# Redesigning an antibody Fv against a Rieske domain-containing protein

Target, a Rieske domain-containing protein from the Terrabacteria group: MSWTKVLSVDSLAPGARQVVKVGENSILLINNNGQFHAVGNRCPHLKLSMTKGQITEDGAIVCPWHRSSFDLCSGAVKDWITWPPVVNKAMAAVSQPQALPVYPLRIEDGSIWIDA

Starting Fv, numbered sequentially along each chain: VH: QVQLPESGPRLVKPSETLSLTCSVSGESIDDAFYMWTWIRQHPGKGLEWIGNIFYFGLTLYSPSLKTRLTISIDTSKNQFYLRLNSATAADTAVYYCAREAYVMNENGAASYVMDVWGQGTTVTVSS VL: DIVMTQSPLSLPVTPGEPASISCRSSQSLLYSDGATYLDWYLQKPGQSPQLLIYLASDRFSGVPDRFSGSGSGTYFTLKISRVEAEDVGVYYCMQNLELPLTFGQGTKVEIK

A model of the two together, with the target as the first chain:
């Protein structure tokens, strides 16, 4: 594990997000009202991109594909596969909930650093 | 371009198994973006949804057909299949396969829709 | 099962004039996300069905803007603002909210 400089803090405005690559990890950076987060960009369910996931007011990111939701701070599963209406229950019944990876992040000298 | 030709016997005797293949070309069936679907259309009647399957094998079946129905997938052949046991004249129909795809509007609302259909194949159940 | 009922079942039209098709569901198609899971398909003569409208009012890619969908809850309308000869065929509404997916019985649109 090592810290990698990935982005200027000024390039990630409040409400913005950006995908960065650190080694083999695809990581989604999020500025949620001044709080910065680094989470895995692959939904644990089917490994589809989290890039377009909505952020809830209680601090969760929602996968756009089947609407599993994860706490931005811990990556803990809040809801597992709640959409689409026809298929959601069957998919949930045959899968194990998995947490979204969360990466330590710090801001130093105007740059965002990630420990991945 | 994606194509979904259906194939299989056009005549099935009563009590036998109706078996069809959907061959997917122009893309990989081993894709998390899609579900794979069978629909049929009875003579002079409307459309009836049969069921669907995900690339990893999860199936959903119409409750009225479930006891006779098997949908399966072979990602190495880029194909998925329909088997309907104990066929009767009521199973005479045009059978379509279709792709269900994720779509999103300008406001971020989303749905899964049947955006690509096969050309259909007529199956007659008759002695 | 959610029953979908279309009206009319047969709709003779004159090219250039508007057309309207109604669809009613036996229960609300509104889901907890605020979206309405109602789709419209057209099957032209000798062809497979094709998607026109999803989520009650959204036109699918490549569908002409003369087609519009509206409605929520249990009552829905597909409108063609100015019918063209290539619009003939059978129109189906379909609910995409509950298993099994169910279609209306179809509305046949034909010239004259």
């Amino acid at each position: 594990m090592s810290w990698t400089k990935v982005l200027s803090v000024d390039s990630l405005a409040p409400g913005a997000r950006q995908v960065v690559k650190v080694g083999e990890n695809s990581i989604l950076l999020i500025n949620n009202n001044g709080q910065f987060h680094a989470v895995g960009n692959r939904c644990p369910h089917l490994k589809l991109s989290m890039t377009k996931g909505q952020i809830t007011e209680d601090g969760a990111i929602v996968c756009p594909w089947h609407r599993s939701s994860f706490d931005l701070c811990s990556g803990a599963v809040k809801d597992w596969i709640t959409w689409p209406p026809v298929v959601n229950k069957a998919m949930a019944a045959v899968s194990q909930p998995q947490a979204l990876p969360v990466y330590p992040l710090r801001i130093e000298d105007g740059s965002i650093w990630i420990d991945a | 371009q994606v194509q979904l030709p259906e194939s299989g016997p056009r005549l099935v005797k009563p009590s036998e198994t109706l078996s069809l293949t959907c061959s997917v070309s122009g893309e990989s069936i081993d894709d998390a973006f899609y579900m794979w679907t069978w629909i049929r259309q009875h003579p002079g009647k409307g459309l009836e949804w049969i069921g669907n399957i995900f690339y990893f094998g999860l199936t959903l079946y119409s409750p009225s057909l479930k006891t006779r129905l098997t949908i399966s997938i072979d990602t190495s052949k880029n194909q998925f299949y329909l088997r309907l046991n104990s066929a009767t004249a009521a199973d005479t129909a045009v059978y379509y396969c279709a792709r269900e795809a994720y779509v999103m509007n300008e406001n971020g609302a989303a749905s899964y829709v049947m955006d690509v259909w096969g050309q259909g194949t007529t199956v007659t159940v008759s002695s | 099962d959610i029953v979908m009922t279309q009206s009319p079942l047969s709709l003779p039209v004159t090219p250039g004039e508007p057309a309207s098709i109604s669809c009613r569901s036996s229960q609300s198609l509104l889901y907890s996300d605020g979206a309405t899971y109602l789709d419209w398909y057209l099957q032209k003569p000798g062809q497979s069905p094709q998607l026109l409208i999803y989520l009650a009012s959204d036109r699918f890619s490549g569908v002409p803007d003369r087609f519009s969908g509206s409605g929520s809850g249990t009552y829905f309308t597909l409108k063609i603002s100015r019918v063209e000869a290539e619009d003939v065929g059978v129109y189906y509404c379909m609910q995409n909210l509950e298993l099994p997916l169910t279609f209306g019985q179809g509305t046949k649109v034909e010239i004259k």

All structures and binding outcomes here are predictions from modeled complexes, not measurements.

## Design 1

VH L to T at position 58 was paired with VL D to N at position 33. The leucine had rested on target A90, M91 and V94, and the aspartate had formed a salt bridge with target R67. Predicted binding versus the starting baseline was far weaker.

No reliable pose emerged, and the pair was dropped. Shortening a hydrophobic side chain and neutralizing a charge could each have hurt.

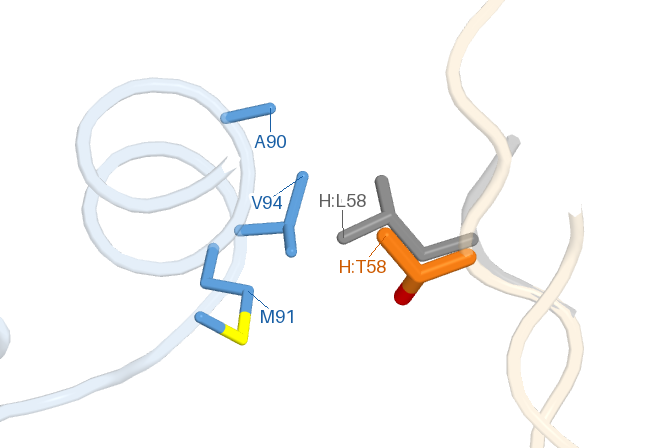
VH L to T at position 58, overlaid on the earlier pose (old side chain gray, new orange), with target A90, M91 and V94 in blue. In every panel, a dashed line is a polar contact in that particular model; some don't hold up in repeat predictions, and the text doesn't count them.

## Design 2

Y to F was made at both VH position 102 and VL position 31. VH Y102 had touched target P64, W65 and W83, hydrogen-bonding to the P64 backbone. VL Y31 had touched target W83 and P85, hydrogen-bonding to N88 and the T82 backbone. The variant's predicted binding outperformed the baseline, and both substitutions were kept.

The hydrogen bonds disappeared, but VH F102 still met target W65 and W83, and VL F31 still met W83 and P85. Perhaps the hydroxyls had not repaid the cost of shedding water.

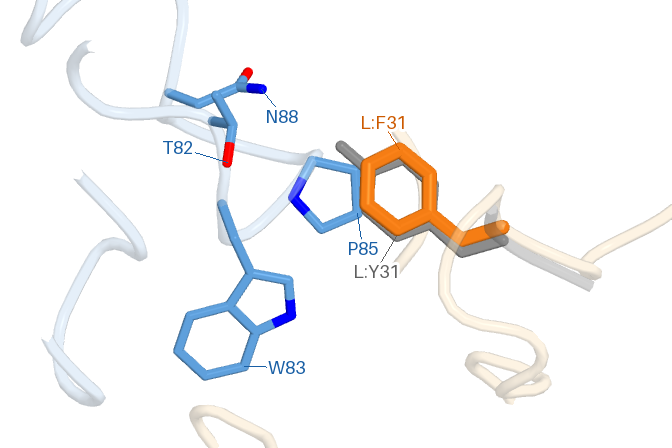
VL Y to F at position 31, with target T82, W83, P85 and N88.

## Design 3

VH F to L at position 54 accompanied VL L to F at position 97. The former site had contacted target V87 and M91, the latter P85. The modeled interaction kept about the strength of the baseline, which stayed in place.

VH L54 retained only target M91, and VL F97 merely grazed P85 and V86. VH F33 gained contacts while VH A32 and VL Y37 lost some, so the shifts may have canceled out.

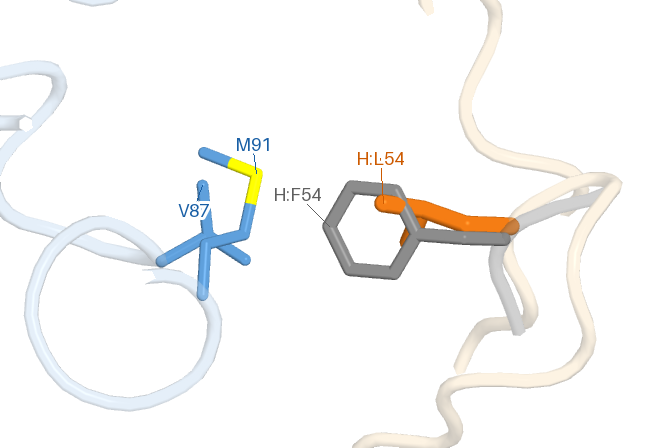
VH F to L at position 54, with target V87 and M91.

## Design 4

VH took A to G at position 32 and F to Q at position 102; VL took F to Y at position 31 and N to T at position 96. VH A32 had touched target L46 and L48, the phenylalanines had lain against the target tryptophans, and VL N96 had brushed P85 and V86. Against the target, the variant was predicted to perform far worse than the baseline.

VH G32 scarcely reached target L48, and VH Q102 lost W65. VL Y31 recovered its hydrogen bonds but left W83, while VL T96 remained marginal. Reduced nonpolar contact probably outweighed the polar gains.

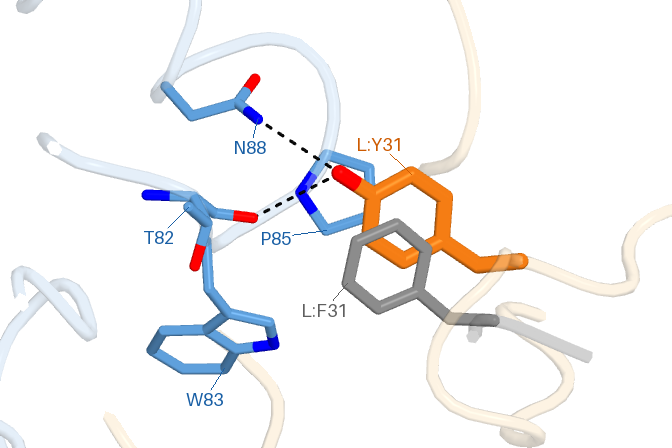
VL F to Y at position 31, with target T82, W83, P85 and N88.

## Design 5

The VH substitutions were Y to E at position 55, F to R at position 102 and S to T at position 111, alongside VL Y to F at position 37. VH Y55 and S111 had skimmed target L46 and W83, respectively, and VH F102 had covered W65 and W83. VL Y37 had hydrogen-bonded to W83 and touched P85. Versus the baseline, computed binding was much weaker.

VH R102 kept the tryptophans and bonded to the target P64 backbone, VH E55 made no lasting contact, and VH T111 stayed peripheral. VL F37 lost its hydrogen bond, as did VH Y112 with the target W65 backbone. These losses, or charge beside a nonpolar surface, may have been responsible.

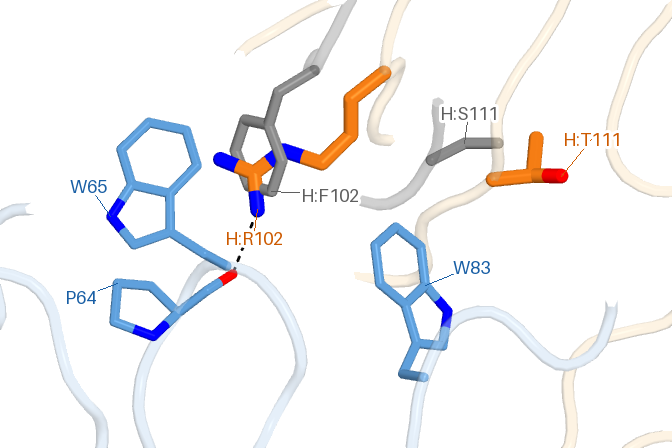
VH F to R at position 102 and S to T at position 111, with target P64, W65 and W83.

## Design 6

VH L to Y at position 60 replaced a contact with target V87 and A90, while VL Y to M at position 37 replaced the hydrogen-bond partner of target W83. Predicted binding badly underperformed the baseline.

The complex could not be modeled with confidence. Crowding at the target helix and the missing hydroxyl were both plausible causes.

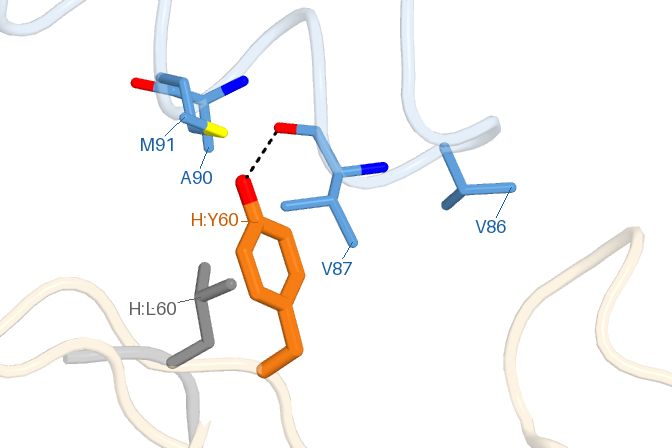
VH L to Y at position 60, with target V86, V87, A90 and M91.

## Design 7

VH received F to I at position 56 and Y to F at position 112; VL received D to W at position 33 and L to N at position 101. In that order, the old residues had engaged target L46; W83, P84 and the W65 backbone; R67; and V86. The modeled interaction lost considerable strength against the baseline.

Without a dependable pose, no single cause could be assigned, although the substitutions removed groups needed for both a hydrogen bond and the salt bridge.

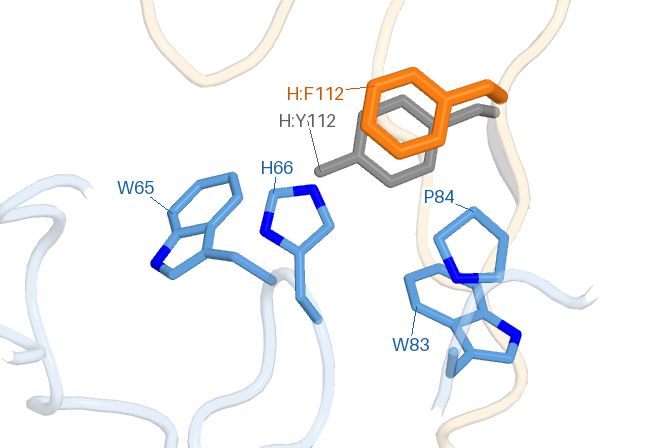
VH Y to F at position 112, overlaid on the earlier pose, with target W65, H66, W83 and P84.

## Design 8

VH M to Y at position 35 and Y to H at position 55 joined VL N to T at position 96 and L to V at position 97. VH M35 had touched target V87 and VL L97 had touched P85; the other two had been marginal. The variant was predicted to perform better than the baseline, and all four substitutions carried forward.

VH Y35 kept target V87 and hydrogen-bonded to H66, VH H55 settled against L46, and VH F56 gained M91. The VL contacts changed little. This suggested a closer VH fit, though no substitution was isolated.

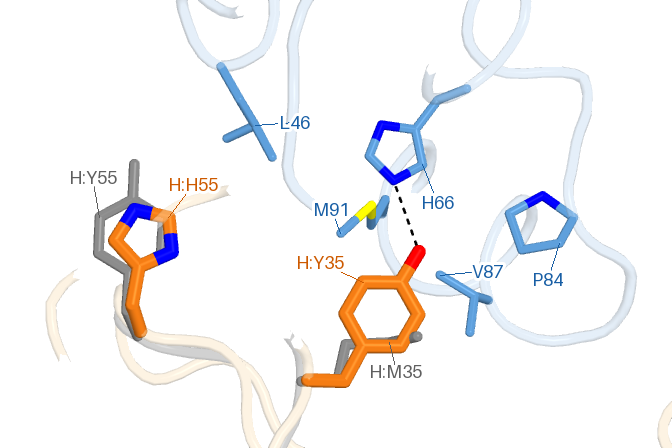
VH M to Y at position 35 and Y to H at position 55, with target L46, H66, P84, V87 and M91.

## Design 9

VH A to G at position 110 came with VL Y to I at position 37. Both old residues had engaged target W83, the tyrosine through a hydrogen bond. Predicted binding versus the baseline was far weaker.

VL I37 touched target W83 and P85 but could not supply that bond, and VH G110 hardly reached W83. VH Y112 also lost W83 and the W65 backbone, suggesting a general loosening around the tryptophans.

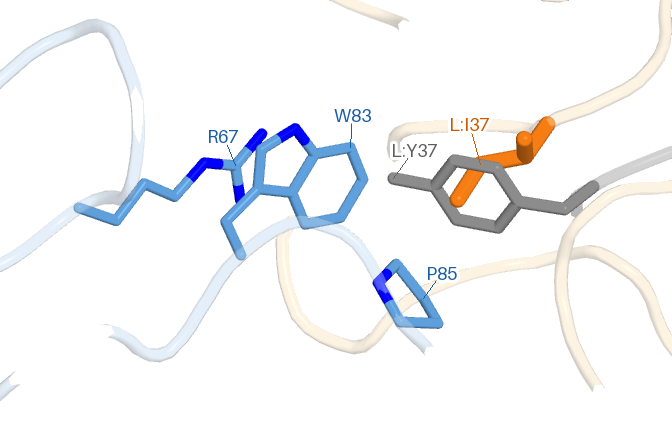
VL Y to I at position 37, with target R67, W83 and P85.

## Design 10

L to Q was made at VH position 58, which had spanned target A90, M91 and V94, and at VL position 99, which had touched V86. The variant's computed binding underperformed the baseline.

VL Q99 kept target V86, but VH Q58 retained only V94. Although VH Y35 picked up M91, polar amides likely suited this hydrophobic stretch less well than leucines.

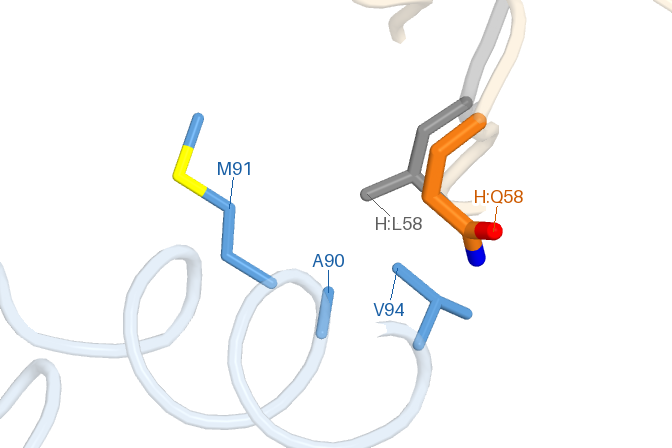
VH L to Q at position 58, with target A90, M91 and V94.

## Design 11

VH A to Y at position 110 was combined with VL F to V at position 31. Both sites had lain against target W83, and the phenylalanine also against P85. The predicted interaction lost much of the baseline's strength.

No trustworthy pose resulted. Tyrosine may have been too large for its space, or valine too small to replace a ring.

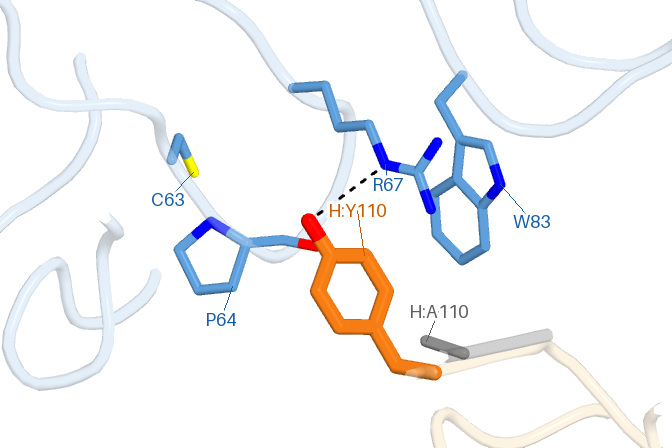
VH A to Y at position 110, with target C63, P64, R67 and W83.

## Design 12

VH took Y to F at position 35 and L to G at position 60. The tyrosine had contacted target H66 and V87, and the leucine V87 and A90. The variant was predicted to perform far worse than the baseline.

Its placement was uncertain. Deleting the leucine side chain plausibly left a gap, and the hydroxyl's contribution could not be separated from that.

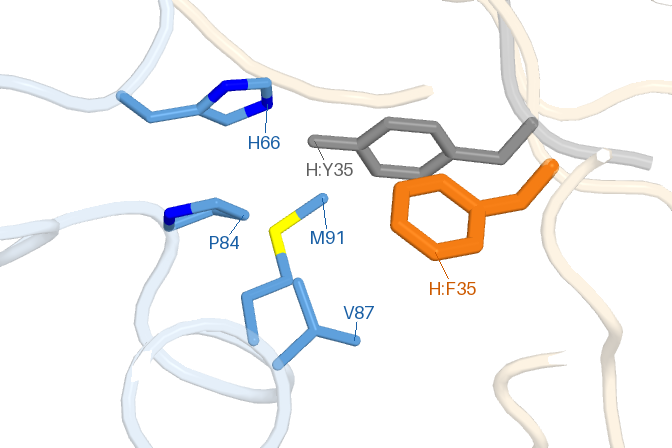
VH Y to F at position 35, with target H66, P84, V87 and M91.

## Design 13

VH took F to L at position 33, which had touched target L48 and W65, and L to I at position 60, which had touched V87 and A90. Versus the baseline, predicted binding was stronger, and both were adopted.

VH L33 preserved its contacts, while VH I60 added target V86. Isoleucine's different branching may have fitted the start of the helix more closely.

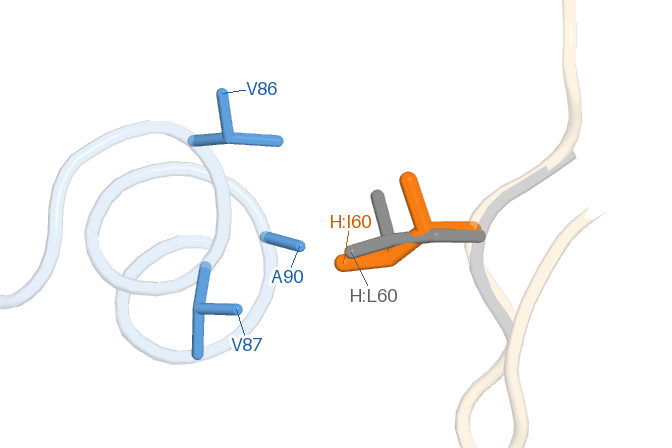
VH L to I at position 60, with target V86, V87 and A90.

## Design 14

VH L to I at position 33 accompanied VH A to P at position 110. The leucine had met target L48 and W65, and the alanine W83. Modeled binding underperformed the baseline.

Both sites kept the same partners, so the contacts did not explain the decline.

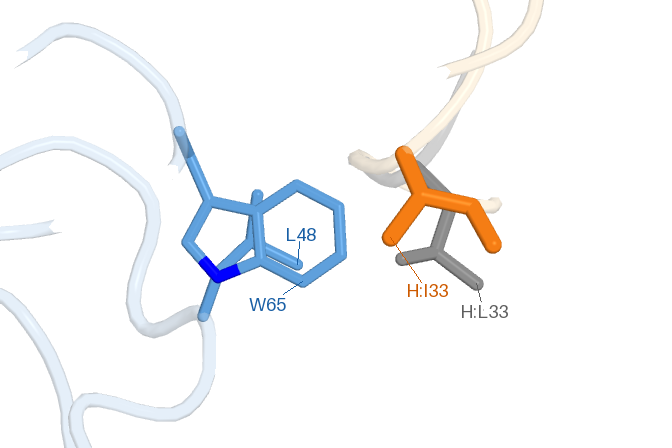
VH L to I at position 33, with target L48 and W65.

## Design 15

VL took F to N at position 31 and Y to Q at position 37. Both aromatic residues had engaged target W83 and P85. The computed interaction lost a great deal of strength against the baseline.

No convincing pose was found. Amides can hydrogen-bond, but they probably could not replace broad rings against tryptophan and proline.

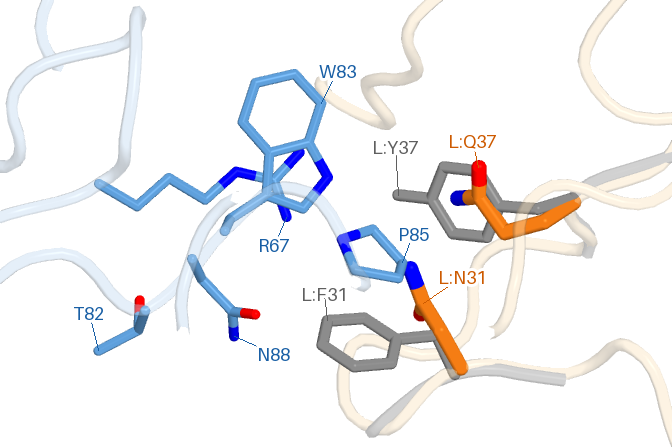
VL F to N at position 31 and Y to Q at position 37, overlaid on the earlier pose, with target R67, T82, W83, P85 and N88.

## Design 16

VH A to M at position 32 was paired with VH L to I at position 33. The alanine had touched target L46 and L48, and the leucine L48 and W65. The variant was predicted to perform worse than the baseline.

VH M32 lost target L46, and VH I33 kept its partners. The VH Y35 bond to target H66, absent from the current baseline, reappeared. Isoleucine at VH position 33 had now featured in two setbacks, hinting at a poorer fit, though it was never tested alone.

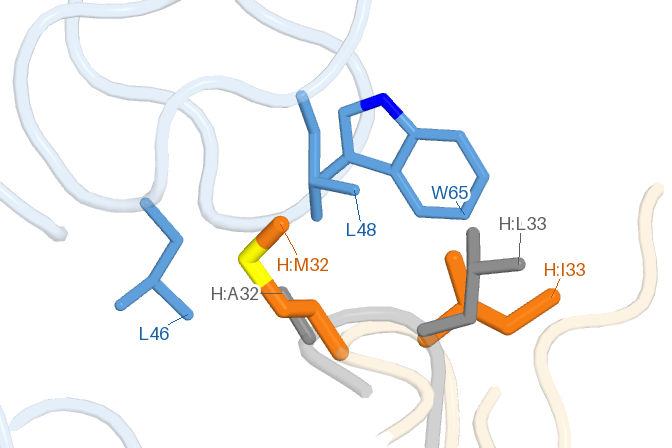
VH A to M at position 32 and L to I at position 33, with target L46, L48 and W65.

## The resulting Fv

Design 13 was best overall, with a confidently modeled interface and far better predicted binding than the start. It combined the substitutions of designs 2, 8 and 13: VH: QVQLPESGPRLVKPSETLSLTCSVSGESIDDALYYWTWIRQHPGKGLEWIGNIFHFGLTIYSPSLKTRLTISIDTSKNQFYLRLNSATAADTAVYYCAREAFVMNENGAASYVMDVWGQGTTVTVSS VL: DIVMTQSPLSLPVTPGEPASISCRSSQSLLFSDGATYLDWYLQKPGQSPQLLIYLASDRFSGVPDRFSGSGSGTYFTLKISRVEAEDVGVYYCMQTVELPLTFGQGTKVEIK

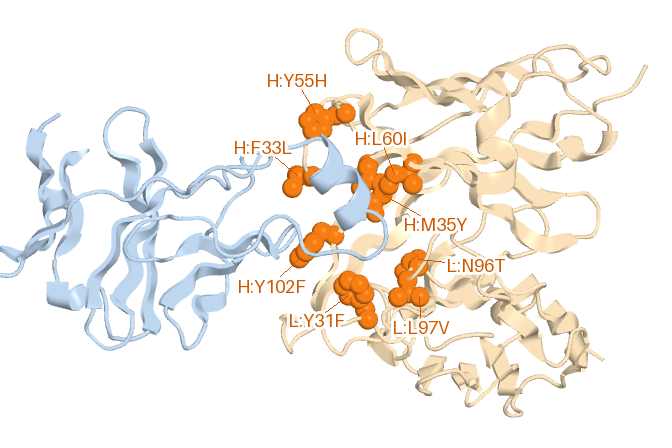
The final complex, with the target pale blue, the Fv pale orange and side chains that differ from the start as orange spheres.

## What this target wants

The predictions favored a largely hydrophobic interface. Target W65, W83 and P85 were best served by rings at VH F102, VH Y112, VL F31 and VL Y37, with a small VH A110 alongside. Target V86 through V94 suited the nonpolar surfaces of VH Y35, F54, F56, L58 and I60 and VL L99. Target L46 and L48 suited a compact VH A32 beside VH L33.

The polar contacts worth retaining appeared to be VL Y37 with target W83, VH Y112 with the target W65 backbone, and VL D33 with target R67. Hydroxyls at VH position 102 and VL position 31 seemed dispensable.

The models disfavored replacing VL Y37 or VH A110, putting polar residues at VH positions 58 and 102, and using glycine or much bulkier residues at VH positions 32 and 60. Because substitutions were always tested in combination, each of these preferences remains an inference.